# Antibody Fv variants against an NlpE N-terminal domain-containing protein

The target was an NlpE N-terminal domain-containing protein from Flavobacterium.

Target sequence: MIYKNFILGTLSSFFIFISAFQKQHSLVSYSNNSQEIAGVYVLTSCENSRFKIKIEKKKDEYFFLIFDKNKIISKGKLGKQNEDDTVYLAFGKIGGIYDTDKIQIQNYGNSMNEYVHFTQCGEKYLTFIKSE

Starting Fv (VH and VL, each numbered sequentially): VH: EVQLVESGAEVKKPGSSVKVSCKASGYNIRVYATHWVRQAPGQGLEWMGGILPFFGAIYYAQKFQGRVTITADESTSTAYMELSSLRSEDTAVYYCARKLSILIDGLDVWGQGTTVTVSS VL: QSALTQPASVSGSLGQSVTISCTGTSSDIDDKSYVSWYQQHPGKAPNLMIYEDKRGTGVSNRFSGSKSGNTASLTISGLQAEDEADYYCSSDTKSNPLVFGGGTKLTVL

Predicted complex (target, then binder):
């Protein structure tokens, strides 16, 4: 993994990248704090913050809710996989990367996802920013 | 070191099946998709399908739908592609390749290729 | 049949630059699409040269990608003999996770 700056695949404006190889031993000390992924994440770049992701921890598991305003449009058990310094998330078949207070997802394309998850948003990559 | 090693060359009769293996090392095949791409002699690259275990996702190119089966065994770090009802036009080199990241398009690591010859 | 159109061949002299085009419909290549480029020498697996707006691992800065409208371009500057190979573009489309162009043979004169 050559990206240490929060953006996979592009150095330009749209992406939050996560990084790998230099962090493997240091992850032990920060994982408890930096892996507090529960919270509410808001998509500010599209439709006036219409869409949100809520991540809840129940016992030893994480669950997600995806909102269109106040309406739940998707929910389930959150897939989570740590690999090197990268935290991968799965919201059903929507793939994502967590970095600090941000979740970047692929909205469409060859991610092995169903393409066009948020048909109201034209961007291939969408960043949800933690609000609280 | 990130590496993909495919099974050896195969000679098959029409109507039979072939199963090509792709052993990954240096990374976790659960979170990096494995794609299968073939190349007939003198022809271009043709995507066949791919698998990403993290999502439980398996996709096949429409041309191969019904004839191709792609699987992965995370415990042995090995992906498989099986093509059934073989015809002479299925003679090709079959590559497995890794997607750069679950969010990034691009096949950054390729197997060495498996030659499959279909002849009577 | 490829949805992405490439010229069958291009040529250039040592030290010069060449550009290989890759054209699709608006559903294949648009403002928000990313196009990847692969180099393939005879008898070898393809090698990722360009993905999105970046070069693959170990790829010389003589290789660059660009996109305008429905056409992506691979530019190779300072041509060397080793650049003689087949080149493929690829894109994700809204219909398929991965599509390759038909390929371009580059001859270095």
């Amino acid at each position: 993994m050559i990206y240490k700056n929060f953006i996979l695949g592009t150095l330009s404006s749209f992406f939050i990248f996560i990084s790998a190889f230099q962090k493997q031993h240091s992850l032990v000390s920060y994982s408890n704090n930096s892996q507090e992924i529960a919270g509410v994440y808001v998509l500010t770049s599209c439709e006036n913050s219409r869409f949100k992701i809520k991540i809840e921890k129940k016992k030893d598991e994480y669950f997600f809710l995806i909102f269109d305003k106040n309406k739940i449009i998707s929910k389930g058990k959150l897939g989570k996989q740590n690999e090197d310094d990268t935290v991968y998330l799965a919201f059903g078949k929507i793939g994502g990367i967590y970095d600090t207070d941000k979740i970047q997802i692929q909205n469409y394309g060859n991610s092995m996802n169903e393409y066009v998850h948020f048909t109201q948003c034209g961007e291939k990559y969408l960043t949800f920013i933690k609000s609280e | 070191e990130v590496q993909l090693v495919e099974s050896g060359a195969e000679v098959k009769k029409p109507g039979s099946s072939v199963k090509v293996s792709c052993k990954a090392s240096g990374y976790n095949i659960r979170v990096y998709a494995t794609h299968w791409v073939r190349q007939a002699p003198g022809q271009g690259l043709e995507w066949m399908g791919g698998i990403l275990p993290f999502f439980g996702a398996i996709y096949y190119a429409q041309k191969f739908q019904g004839r191709v089966t792609i699987t992965a065994d995370e415990s042995t770090s090995t992906a498989y592609m099986e093509l059934s009802s073989l015809r002479s036009e299925d003679t090709a080199v079959y590559y497995c390749a890794r997607k750069l990241s679950i969010l990034i398009d691009g096949l950054d690591v390729w197997g060495q290729g498996t030659t499959v010859t279909v002849s009577s | 049949q490829s949805a992405l159109t490439q010229p069958a061949s291009v040529s250039g002299s040592l030290g010069q630059s060449v550009t290989i085009s890759c054209t699709g419909t608006s559903s294949d290549i648009d403002d928000k699409s990313y196009v990847s480029w692969y180099q393939q020498h005879p008898g070898k697996a393809p090698n990722l040269m360009i993905y999105e707006d970046k070069r693959g691992t170990g790829v010389s800065n003589r290789f660059s990608g660009s996109k305008s409208g429905n056409t992506a371009s691979l530019t190779i500057s300072g041509l060397q003999a080793e650049d003689e190979a087949d080149y493929y573009c690829s894109s994700d489309t809204k219909s398929n996770p991965l599509v390759f162009g038909g390929g371009t043979k580059l001859t270095v004169l």

All interfaces were generated by modelling, and their effects on binding were predicted rather than measured.

## CDR-H1 and the light-chain loops

VH R30P, in CDR-H1, ranked lower than the starting design, which remained the incumbent. The arginine had formed a hydrogen bond to target Q81, whereas proline, which cannot donate one, made no lasting contact. A new backbone bond from VH N28 to target E83 and packing of VH L103 against target Y125 apparently did not compensate.

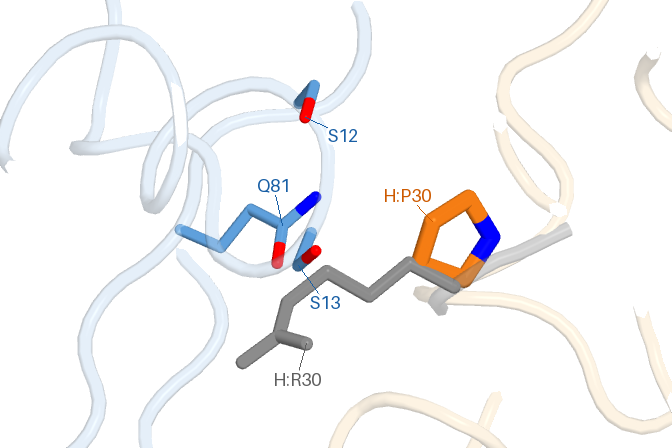
VH R30P is shown with the old side chain in gray, the new one in orange, and target S12, S13 and Q81 in blue. The close-ups each come from a single predicted structure, whose polar contacts are dashed; a bond that most other predictions lack is treated as absent in the text.

VL D53H, in CDR-L2, scored about level with the incumbent and was not kept. Neither aspartate nor histidine engaged the target consistently, which probably explains why removing the negative charge mattered little.

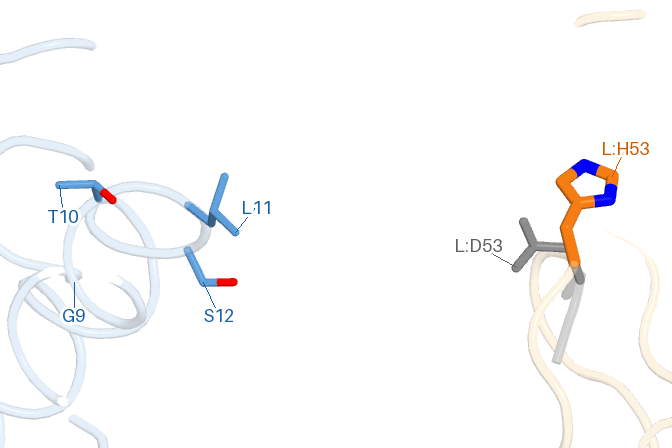
VL D53H is shown with target G9, T10, L11 and S12.

VH H35I also left the ranking essentially unchanged and was set aside. The CDR-H1 histidine had rested against target M112, while isoleucine lay against target S111. Added packing of VH I102 with target I97 and VH L103 with target I105 brought no evident advantage.

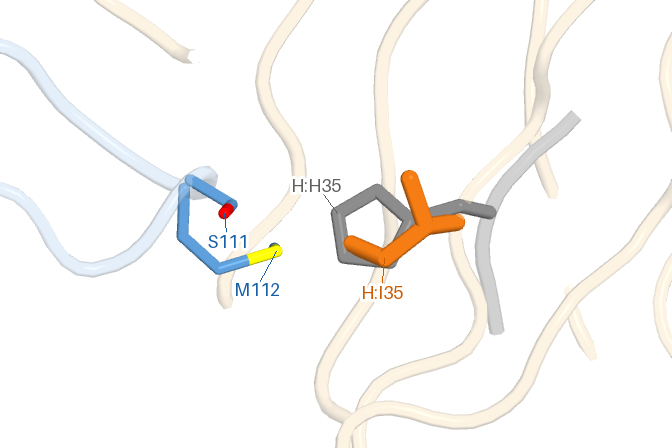
VH H35I is shown beside target S111 and M112.

VL D92P, in CDR-L3, ranked higher and became the incumbent. Aspartate had contacted target G109 and N110; proline kept these contacts and also reached target S111 and Y115. Its uncharged ring may have fitted this target loop better while stiffening CDR-L3. Elsewhere, VH H35 gained a hydrogen bond to target S111, and VH D105 exchanged a salt bridge with target K124 for a bond to the target S111 backbone. The backbone bond of VH L103 moved from target Y125 to Q106, so part of the predicted benefit may have been indirect.

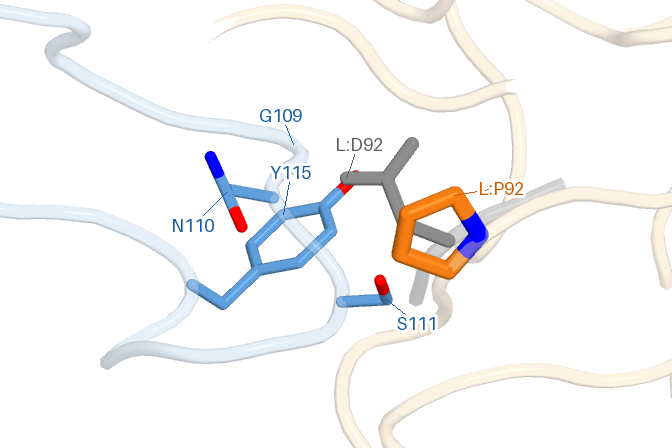
VL D92P is shown with target G109, N110, S111 and Y115, with the old binder overlaid on the new pose.

VH A33Y, in CDR-H1, scored far below the new incumbent. Both side chains contacted target M112, but with tyrosine the binding pose shifted. VH H35 lost its contacts with target S111 and M112, and VH K99 lost a hydrogen bond to target N110, although VH I102 gained packing with target G96. The large ring probably crowded a space suited to a methyl group.

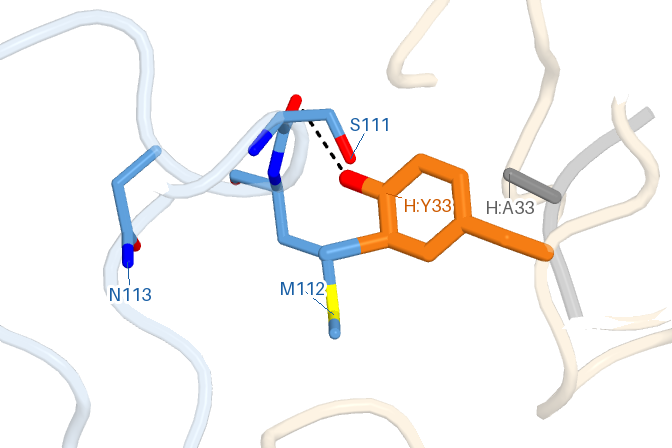
VH A33Y is shown with target S111, M112 and N113.

## CDR-H2 and the CDR1 loops

With VH F54L, in CDR-H2, the design ranked about the same, and the incumbent was retained. Phenylalanine had covered target G79, K80, Q81, Y88, L89 and A90, all in strands. Leucine reached only A90 of this patch, while VH R30 added packing against target Q81. The contacts did not explain why so much coverage was dispensable.

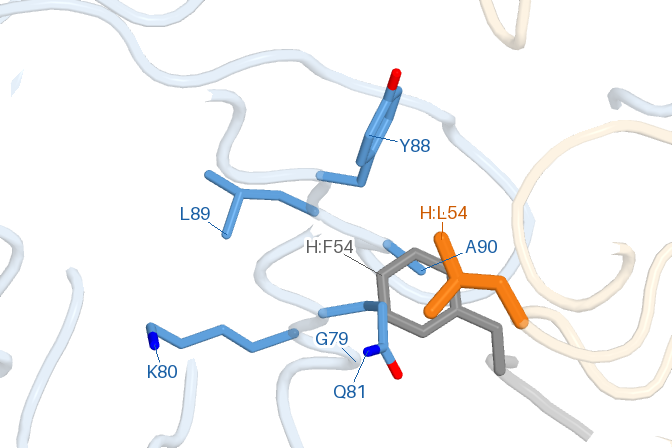
VH F54L is shown with target G79 to Q81 and Y88 to A90.

VH A57Y, in the same loop, ranked far lower than the incumbent. Alanine had only grazed target K93 and M112, and tyrosine made similarly marginal contact with these and target Y3. The pose moved, breaking the hydrogen bonds from VH H35 to target S111 and VH K99 to target N110, and separating VL P92 from target Y115. As at VH position 33, bulk near target M112 appeared to disturb the fit around that loop.

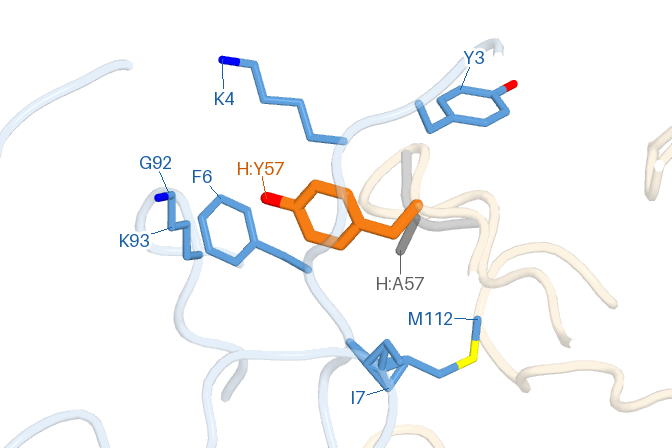
VH A57Y is shown with target residues including Y3, K93 and M112, with the old binder overlaid on the new pose.

The CDR-H1 replacement VH R30E scored below the incumbent. Glutamate merely brushed target Q81, to which arginine had been hydrogen-bonded. Together with the proline variant, this suggested that the position benefited from a long side chain able to donate a hydrogen bond to the glutamine.

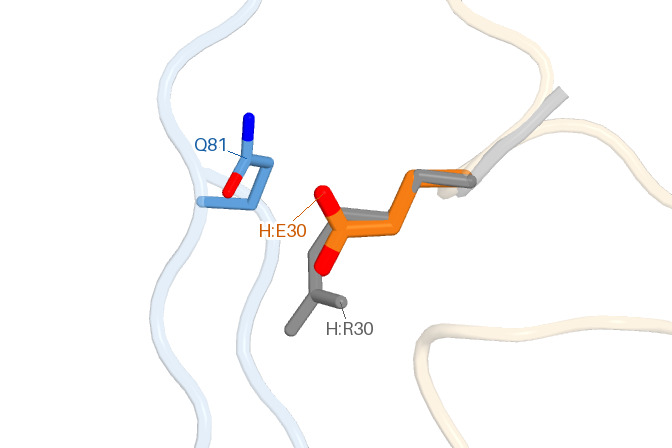
VH R30E is shown beside target Q81.

VL Y34W, in CDR-L1, ranked on a par with the incumbent and was not adopted. Tyrosine had lain against target K124, but the larger tryptophan made only glancing contact. VH K99 lost its bond to target N110 while VH L103 gained packing with target Q106, changes that may have offset one another.

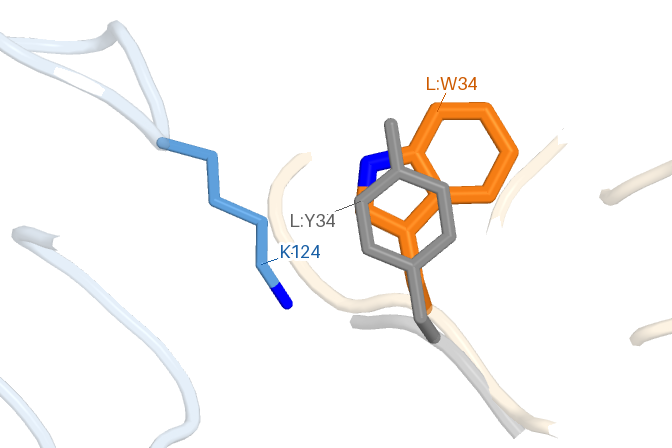
VL Y34W is shown beside target K124.

## CDR-H3 and the tip of CDR-H2

VH I102V, in CDR-H3, made no appreciable difference to the ranking, so isoleucine stayed. Valine, also branched and nonpolar, preserved the packing against target Y88 and the backbone hydrogen bond to target N110, which may have been sufficient. VH L103 gained contact with target G95, while VL K32 lost a backbone bond to target Y108 and VL E52 lost a salt bridge with target K124.

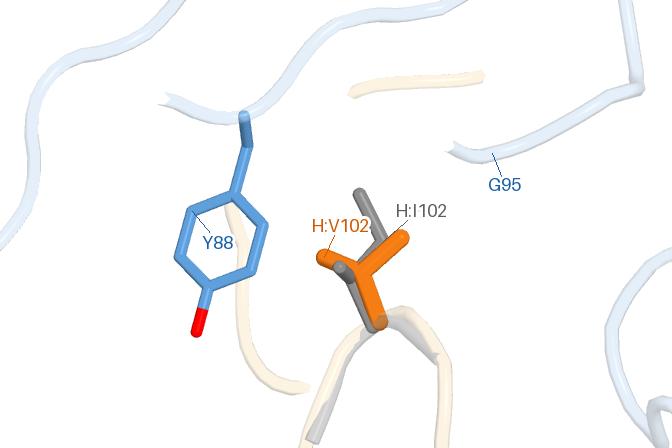
VH I102V is shown with target Y88 and G95, with the old binder overlaid on the new pose.

VH F54Y scored far below the incumbent. Tyrosine retained the phenylalanine's packing with target Q81, L89 and A90, and formed hydrogen bonds to the target backbone at G79, Y88 and A90. VH N28 gained a backbone bond to target E83, and VH L103 gained packing with target Q106. However, bonds were lost between VH R30 and target Q81, VH H35 and target S111, and VL K32 and target Y108. Because leucine had been tolerated, the likely difficulty was accommodating a longer side chain with a polar hydroxyl against these strands.

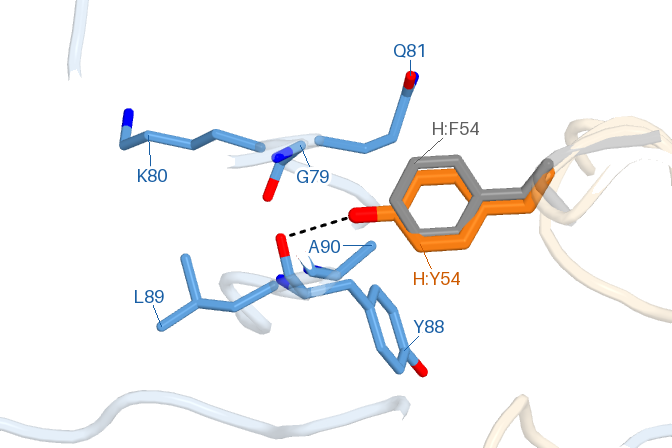
VH F54Y is shown with target G79 to Q81 and Y88 to A90, with the old binder overlaid on the new pose.

The CDR-H3 variant VH D105E ranked alongside the incumbent without displacing it. Like aspartate, glutamate sat against target N110 and S111 and hydrogen-bonded to the serine's side chain and backbone. Keeping the carboxylate seemed to make the extra length acceptable, although the bond from VH K99 to target N110 disappeared.

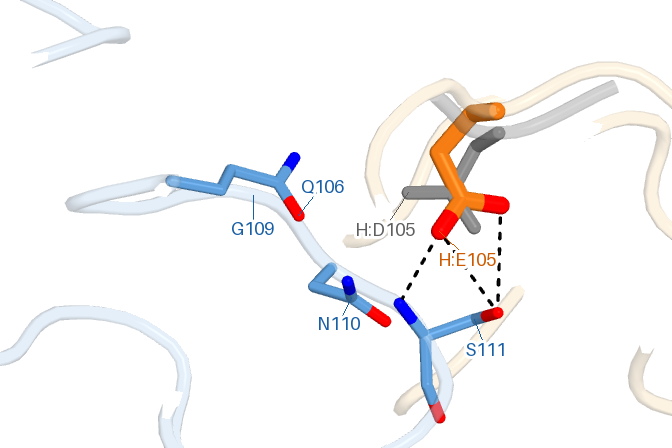
VH D105E is shown with target Q106, G109, N110 and S111.

VH F55L, in CDR-H2, scored above the incumbent and was carried forward. Leucine kept the phenylalanine's contacts with target A90, K93 and G95 but not I94, and the backbone of neighboring VH G56 gained a hydrogen bond to target K93. The smaller nonpolar side chain may have let the loop settle into position for that bond.

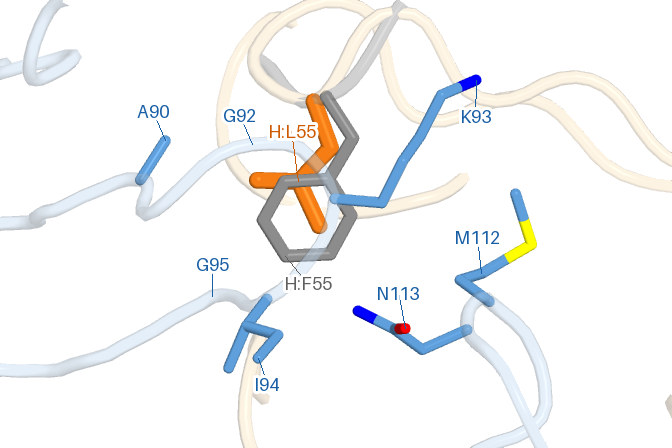
VH F55L is shown with target residues including A90, K93, I94 and G95, with the old binder overlaid on the new pose.

On this background, VH I102S ranked far lower. The incumbent's isoleucine contacted target Y88, G95 and I97; serine retained only the Y88 contact and the backbone bond to target N110. VH Y59 also parted from target N113 and VH I104 from target Y125, although VH L103 gained a backbone bond to the latter. Given the earlier tolerance of valine, serine was probably too small and polar for this hydrophobic surface.

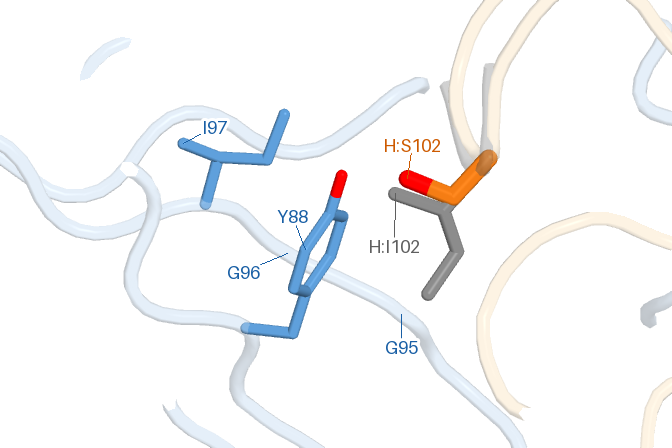
VH I102S is shown with target Y88, G95, G96 and I97.

## The interface as a whole

The best design carried VL D92P + VH F55L. It ranked far higher than the starting design, and its interface was predicted with confidence.

Final sequence: VH: EVQLVESGAEVKKPGSSVKVSCKASGYNIRVYATHWVRQAPGQGLEWMGGILPFLGAIYYAQKFQGRVTITADESTSTAYMELSSLRSEDTAVYYCARKLSILIDGLDVWGQGTTVTVSS VL: QSALTQPASVSGSLGQSVTISCTGTSSDIDDKSYVSWYQQHPGKAPNLMIYEDKRGTGVSNRFSGSKSGNTASLTISGLQAEDEADYYCSSPTKSNPLVFGGGTKLTVL

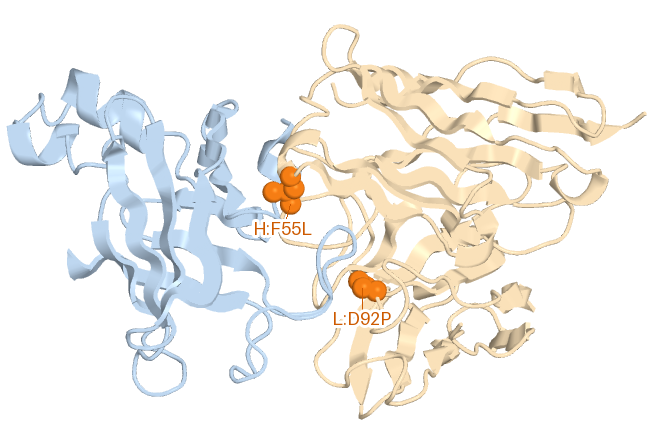
The final complex is shown with the target in pale blue, the binder in pale orange, and the side chains of VL D92P + VH F55L as orange spheres.

The predictions favored a binder that engaged both the target's strands and its loop from Y108 to Y115. Against the strands, they favored nonpolar side chains: phenylalanine or leucine at VH 54, leucine over phenylalanine at VH 55, and isoleucine or valine at VH 102. Arginine at VH 30 supplied a hydrogen bond to target Q81. Around the target loop, they favored proline at VL 92 and small residues at VH 33 and VH 57, with either acidic residue at VH 105 bonding to target S111.

The predictions argued against bulky rings at VH 33 or VH 57, tyrosine at VH 54, serine at VH 102, and proline or glutamate at VH 30. They favored side chains that preserved the surrounding fit, and new hydrogen bonds alone did not ensure a higher rank.